# A minibinder against an AraC family regulator from Paenibacillus

The binder covers a mostly helical surface of an AraC family transcriptional regulator from Paenibacillus. Aliphatic and aromatic side chains form a long hydrophobic patch, bordered by arginines, polar residues and a short loop. The 74-residue minibinder lays helix 1 along this patch and rests helix 3 beside the loop.

Target sequence: MALRRFKEKLDTGFAAEFRITELAEQTGFSAVYLRRTFAARYGCSPKEYLDQLRNEHAVRRLRFTDDSITDIARACGYSDVYQFSKAFKKRNGFSPTEYRRMHGG

Starting binder: SSSSILDELLRFLIKFLIDYLVEQIGDDIDEAEVEAALANREVGIAYLRRLRPRHRAARRRRGRRGRRRGRRRR

Structure prediction before any mutation:
Amino acid sequence: MALRRFKEKLDTGFAAEFRITELAEQTGFSAVYLRRTFAARYGCSPKEYLDQLRNEHAVRRLRFTDDSITDIARACGYSDVYQFSKAFKKRNGFSPTEYRRMHGG
Amino acid sequence: SSSSILDELLRFLIKFLIDYLVEQIGDDIDEAEVEAALANREVGIAYLRRLRPRHRAARRRRGRRGRRRGRRRR
């Protein structure tokens, strides 16, 4: 409990690996097996899927709410708005602010 | 809605694994147990633990079949 009180939100790849490892430990399956079977079924890694979920949540909030970019970044699990903006631009071709101006509405 | 993205990932992973194992086992699957497992995370994890030995047995049947095909009759 107290060990996790400073919840780090800046490491998205670590978060996906942590959930896979956690599930493996709780069920007795190996993490390697889980990653392999997940990728075989969905064509992407759990990390890639998490990144997709984050992007879908970000896009939805940008288009359909007035939430600030800071609040959206926080909701998507980023502790740093700058890191969020860079990741979003890399994936979507536009910064969050640019995307909202073009598609918000 | 907020920091629930990680919980959403975990629920998806549990559902994925249940669906995958049920397909791999193929028989003697109780639909009511599956529904209960999908509805509650702790029930889902417990169900996955019970499916594990059945999945290993199903894998052995496949491995045995693959070994038999190795060099047969030629």

All structures here are computed, and each effect on binding is a judgement from a model's assessment of the interface, not a measurement. Mutations are always in the binder. Each design is built on and compared with the current lead, initially the starting binder.

## Helix 1 along the hydrophobic patch

The first design combines F12L and I18V, and predicted binding is essentially unchanged. Both sit in helix 1. Phe12 lies against the target's Phe38, Tyr42 and Tyr49; leucine keeps Phe38 and Tyr49 but lets go of Tyr42, suggesting that a ring is not essential here. Position 18 has no lasting target contact either way. The starting binder remains the current lead.

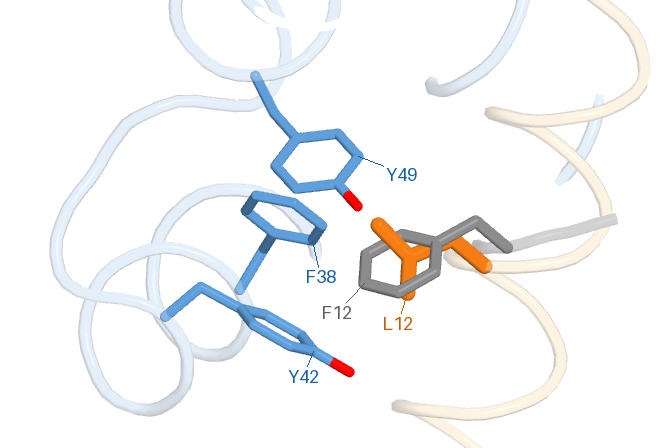
F12L beside target Phe38, Tyr42 and Tyr49, with the old side chain gray, the new one orange and target residues blue. These views use one predicted model apiece and draw its polar contacts as dashes; the text counts only contacts that most of the models share.

Together, I5V and L9F, early in helix 1, are predicted to strengthen binding. Val5 retains the target's Arg54, His57 and Cys76 and adds Leu53. Phe9 keeps leucine's partners, target Ala16, Arg19, Tyr49 and Leu50, and also reaches Pro46. The ring plausibly fills this hydrophobic site better, though the two contributions cannot be separated. Both mutations enter the current lead.

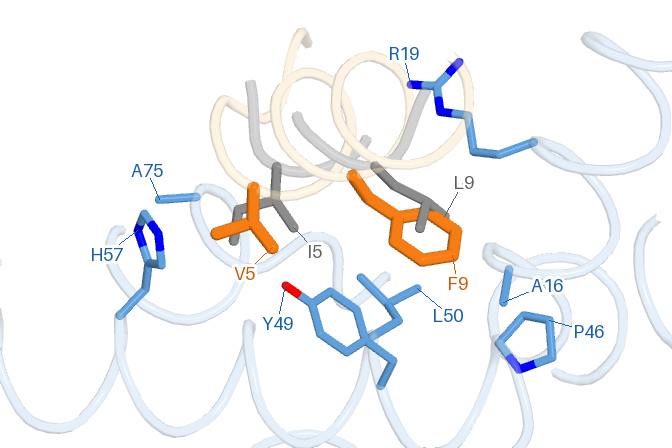
L9F and I5V with target Ala16, Arg19, Pro46, Tyr49, Leu50 and His57.

With D7Y and L13Q in helix 1, predicted binding is greatly reduced. Tyr7 gives up the aspartate's salt bridge to target Arg19 and finds no replacement. Leu13 nestles against target Arg19, Ile20 and Phe38, whereas glutamine only grazes the site. A polar amide probably suits these greasy neighbours poorly, but the lost charge pair may also matter.

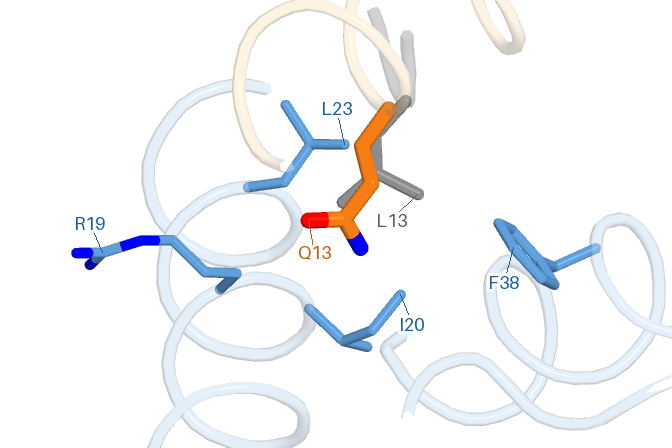
L13Q near target Arg19, Ile20, Leu23 and Phe38.

Pairing L6E in helix 1 with L48F in helix 3 is predicted to weaken binding. Glu6 trades leucine's contacts with target Leu50 and Gly77 for a salt bridge to Arg54. Phe48 touches target Thr27 as leucine did, but nearby binder residues Ile45 and Arg49 lose hold of target Gln26. The new charge pair apparently does not repay these losses.

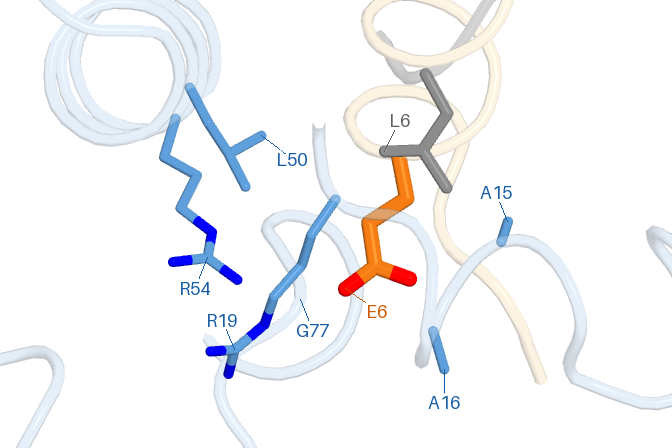
L6E among target Ala15, Arg19, Leu50, Arg54 and Gly77.

## The polar rim and the aromatic cluster

Next come L10W in helix 1 and H55I in helix 3, and predicted binding improves. Leu10 only brushes target Arg19 and Glu22, while tryptophan spreads across both and extends to Leu23 and Gln26. A broad ring can cover the carbon stems of such polar side chains. Ile55 exchanges histidine's hydrogen bond to target Tyr33 for hydrophobic contact with Phe29. Either change could account for the gain, and both are carried forward.

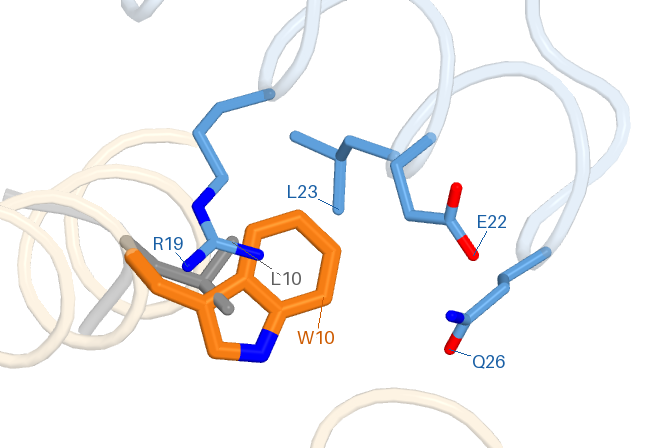
L10W with target Arg19, Glu22, Leu23 and Gln26.

A design carrying F12Y and E23A, both in helix 1, is predicted to bind more weakly. Tyr12 keeps target Tyr49 but leaves Phe38 and Tyr42 for Leu53. Since leucine was tolerated, the hydroxyl may be what sits badly in this aromatic cluster. Ala23 also removes a salt bridge to target Arg41, an equally plausible cause.

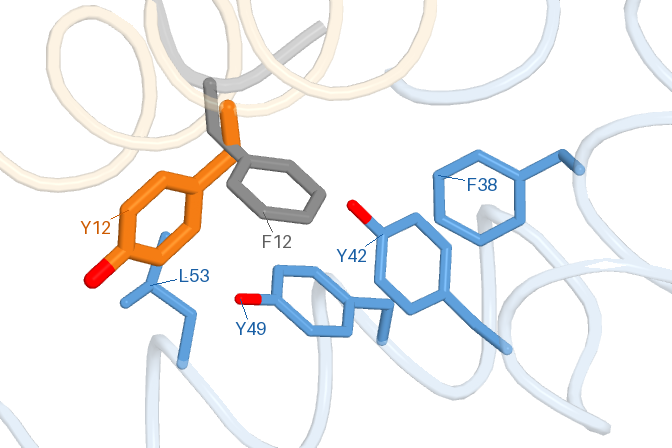
F12Y with target Phe38, Tyr42, Tyr49 and Leu53.

E8Y in helix 1 and R59I in helix 3 leave predicted binding about level. Tyr8 stays against target Leu53 but drops the glutamate's hydrogen bond to His57, which therefore seems dispensable. Position 59 merely skims target Tyr33 with either side chain. The current lead stands.

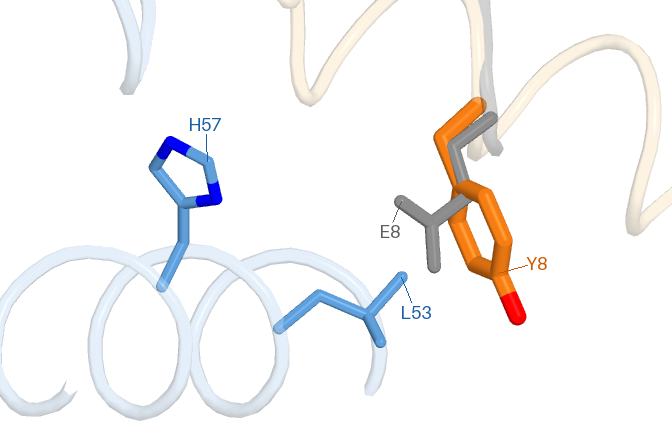
E8Y next to target Leu53 and His57.

## The middle of helix 1 and its neighbours

When L13V is combined with F16W, predicted binding falls sharply. Shorter Val13 holds target Ile20 but no longer reaches Arg19 or Phe38. Phe16 lies among target Thr37, Phe38, Arg41 and Tyr42; tryptophan swaps Arg41 for Leu34, and the salt bridge from binder Glu23 to target Arg41 disappears. An underfilled site beside an overfilled one is a reasonable interpretation.

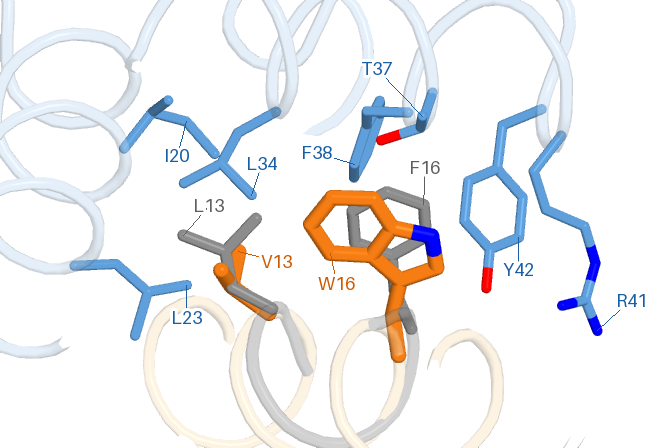
F16W and L13V with target Ile20, Leu34, Thr37, Phe38, Arg41 and Tyr42.

The helix 1 mutations F9V and D19E are predicted to weaken binding considerably. Val9 retains target Ala16 and Leu50 but loses Arg19, Pro46 and Tyr49. Asp19 has only a glancing contact with target Arg41, and glutamate has no consistent one. Position 9 is the likelier cause, fitting the idea that this site needs a large hydrophobic side chain.

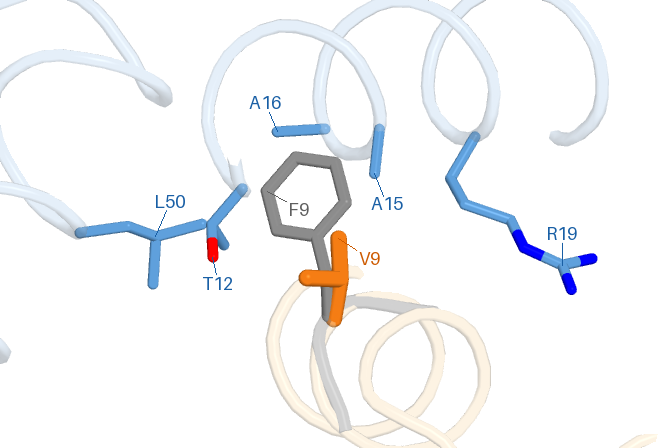
F9V near target Ala15, Ala16, Arg19 and Leu50, with the old binder laid onto the new pose.

For V5L with F16L, predicted binding is reduced. Leu5 gains target Leu50 and loses Cys76, so it is repositioned more than detached. Leu16 keeps target Phe38 and Tyr42 but falls away from Thr37 and Arg41. Losing the ring's breadth may explain the decline, although position 5 could also prefer a side chain branched close to the backbone.

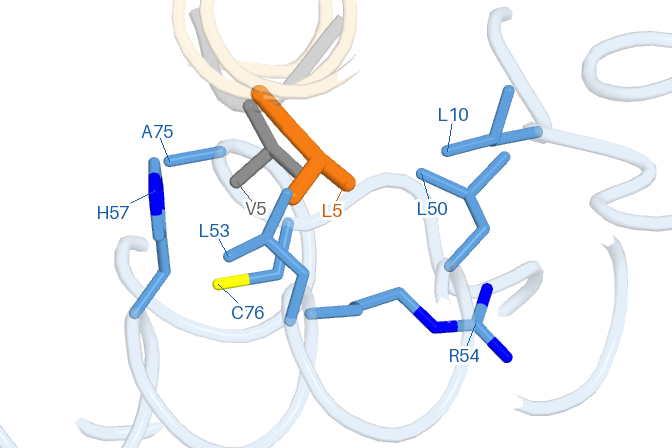
V5L with target Leu50, Leu53, Arg54, His57 and Cys76.

## Helix 3 at the loop, helix 1 alongside

Introducing L6M in helix 1 and R49W in helix 3 greatly reduces predicted binding. Met6 touches target Leu50 just as leucine does. Trp49 preserves the hydrogen bond to the backbone of target Gln26 and the contact with Thr27, and adds Gly28, while binder Ile45 slips off Thr27. These modest changes do not explain so large a drop.

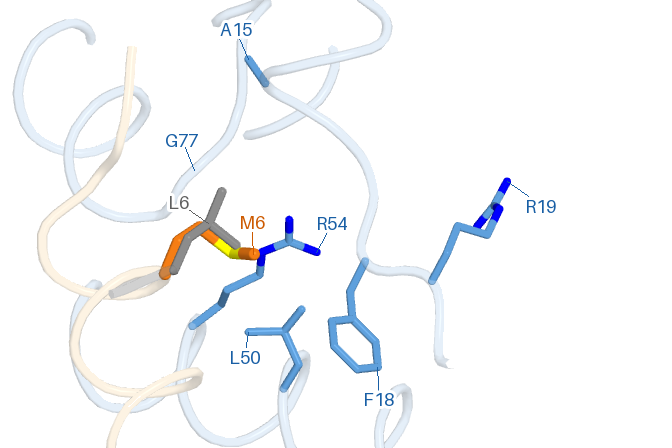
L6M among target Ala15, Arg19, Leu50, Arg54 and Gly77.

E8Q and L13R, both in helix 1, are predicted to weaken binding severely. The model cannot place this binder reliably, so its new contacts are unknown. Position 8 has already accepted an uncharged residue, which points toward Arg13. It would put a positive charge against target Ile20 and Phe38, close to the like charge of Arg19.

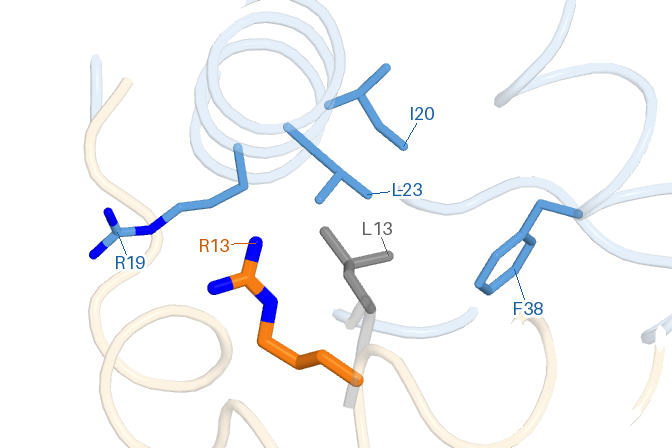
L13R with target Arg19, Ile20, Leu23 and Phe38, the variant laid onto the earlier design's pose.

With L17S in helix 1 and L48I in helix 3, predicted binding declines. Leu17 fits against target Leu23, Phe29 and Leu34, a hydrophobic site that small, polar serine hardly reaches. Ile48 keeps target Thr27 and adds Phe29, and binder Tyr20 and Arg52 form new hydrogen bonds. Those additions seem insufficient to replace the leucine at 17.

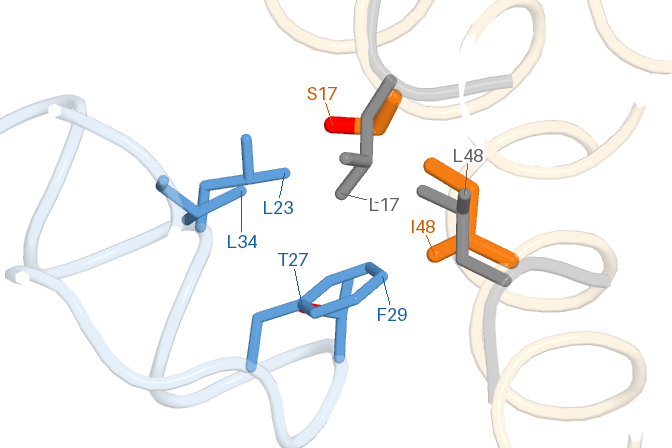
L48I and L17S with target Leu23, Thr27, Phe29 and Leu34.

Reversing two charges, D7K in helix 1 and R52E in helix 3, is predicted to weaken binding. Asp7 by now only grazes target Arg19, and lysine makes no stable contact. Glu52 still rests on target Gly28 and Phe29 but loses the hydrogen bond to the Gly28 backbone. Arginine can donate to a backbone carbonyl and glutamate cannot, which may account for part of the loss.

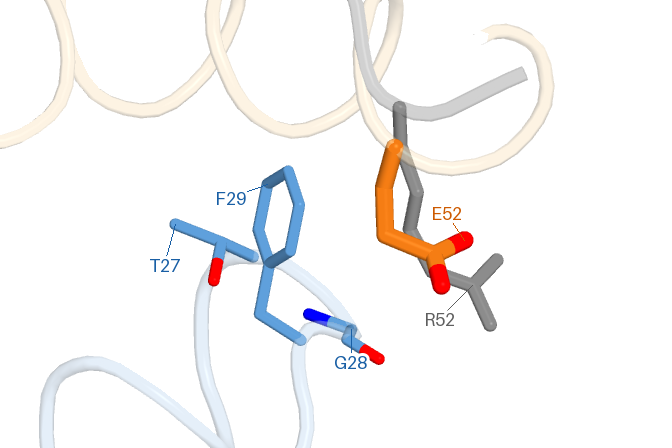
R52E beside target Thr27, Gly28 and Phe29.

## Helix 1 from its start to the aromatic cluster

V5I and F16Y together are predicted to strengthen binding. Ile5, the original residue, meets the same target Leu53, Arg54, His57 and Cys76 as valine. Tyr16 keeps its ring against target Thr37, Phe38 and Tyr42, and adds hydrogen bonds to Thr37 and the Leu34 backbone. Binder Tyr20 takes over the contact with target Arg41. The well-partnered hydroxyl is an appealing explanation, though it is not tested alone. This design becomes the current lead.

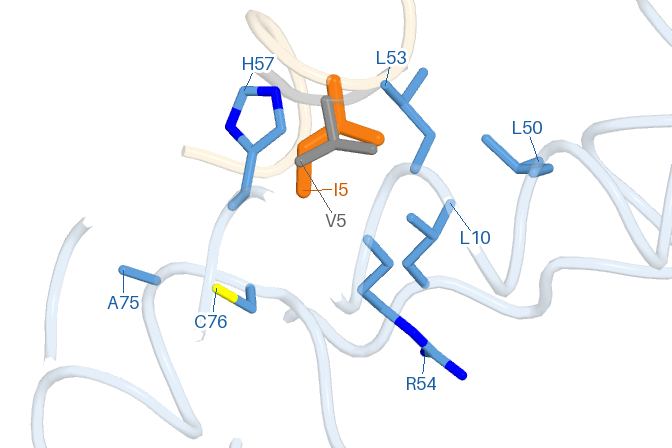
V5I with target Leu53, Arg54, His57, Ala75 and Cys76.

Predicted binding is reduced by Y16V in helix 1 together with R59M in helix 3. Val16 touches target Phe38 and Arg41 but forfeits Tyr42 and the hydrogen bonds. Position 59 loses only a faint contact with target Tyr33 and tolerated isoleucine earlier, so the missing tyrosine is probably responsible.

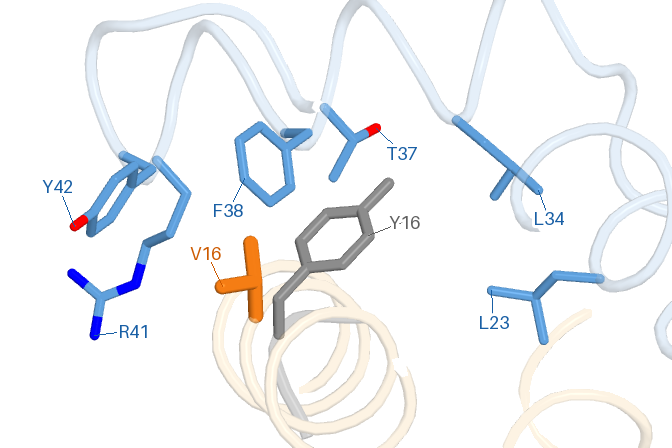
Y16V among target Leu34, Thr37, Phe38, Arg41 and Tyr42.

Combining I5D with Y16V is predicted to weaken binding greatly. Val16 behaves as in the previous design, so the steeper fall suggests a further cost from Asp5. The aspartate forms salt bridges with target Lys9 and Arg54 but abandons Leu53, His57 and Cys76. Charge pairing again appears a poor substitute for hydrophobic contact.

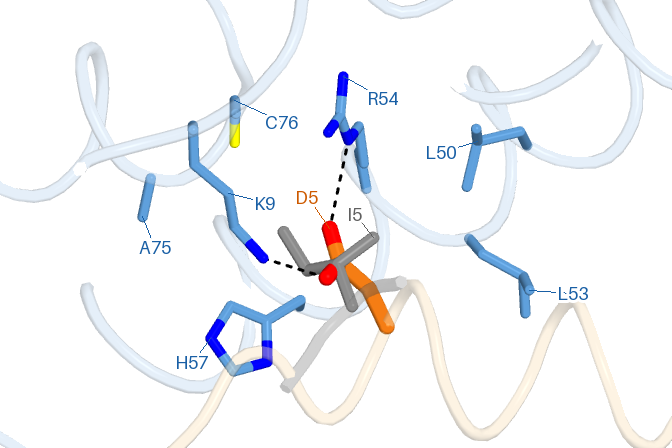
I5D with target Lys9, Leu53, Arg54, His57 and Cys76.

With S1A at the binder's tip and L6A in helix 1, predicted binding drops steeply. Ser1 only brushes target Arg61 and Ala75, and alanine loses even that. Ala6 gives up leucine's contact with target Leu10 and just skims Arg19. The backbone hydrogen bond between binder Ser2 and target Ala75 also goes, so the start of the helix may be less securely seated.

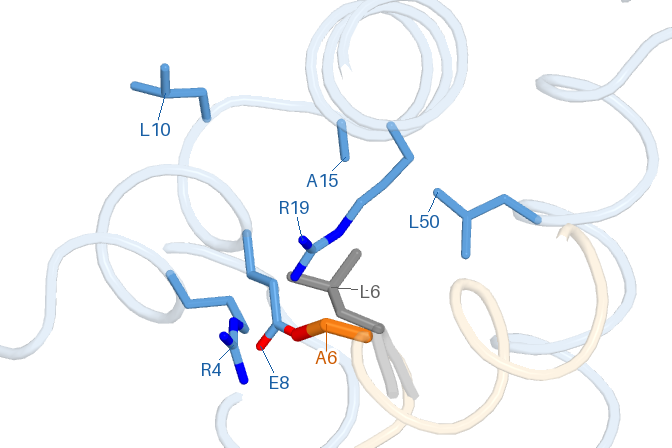
L6A near target Leu10, Ala15, Arg19 and Leu50.

## The whole interface

The best design overall is the one produced by V5I and F16Y. It differs from the start by L9F, L10W, F16Y and H55I, with position 5 back at isoleucine. Its predicted binding is greatly improved over the starting binder, and its interface is modelled with confidence.

Final binder: SSSSILDEFWRFLIKYLIDYLVEQIGDDIDEAEVEAALANREVGIAYLRRLRPRIRAARRRRGRRGRRRGRRRR

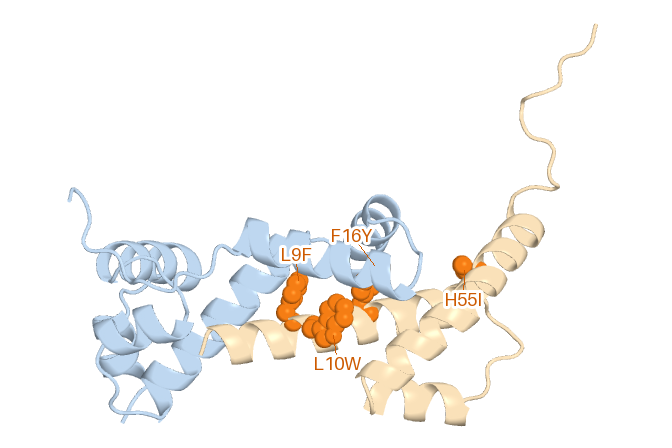
The final complex, with the target pale blue, the binder pale orange and side chains that differ from the start as orange spheres.

Because mutations come in pairs, preferences at single positions are inferences. The predictions favor a continuous hydrophobic face on helix 1: isoleucine or valine at 5 against target Leu53 and Cys76, leucine at 6, phenylalanine at 9 against Pro46 and Tyr49, and phenylalanine or leucine at 12. Leucine is favored at 13, against target Ile20 and Phe38, and at 17, against Leu23, Phe29 and Leu34. Tryptophan at 10 covers the rim around target Arg19, while tyrosine at 16 supplies both a ring and hydrogen bonds near target Thr37.

At the edges, the predictions favor keeping binder Glu23 opposite target Arg41, binder Arg49 and Arg52 bonded to the target backbone at Gln26 and Gly28, and binder Ile55 against target Phe29. Positions 8, 18 and 59 appear more forgiving. The changes to avoid are smaller side chains at 6, 9, 13, 16 or 17, tryptophan at 16, and polar or charged residues at 5, 6, 13 or 17, even where they offer a new salt bridge.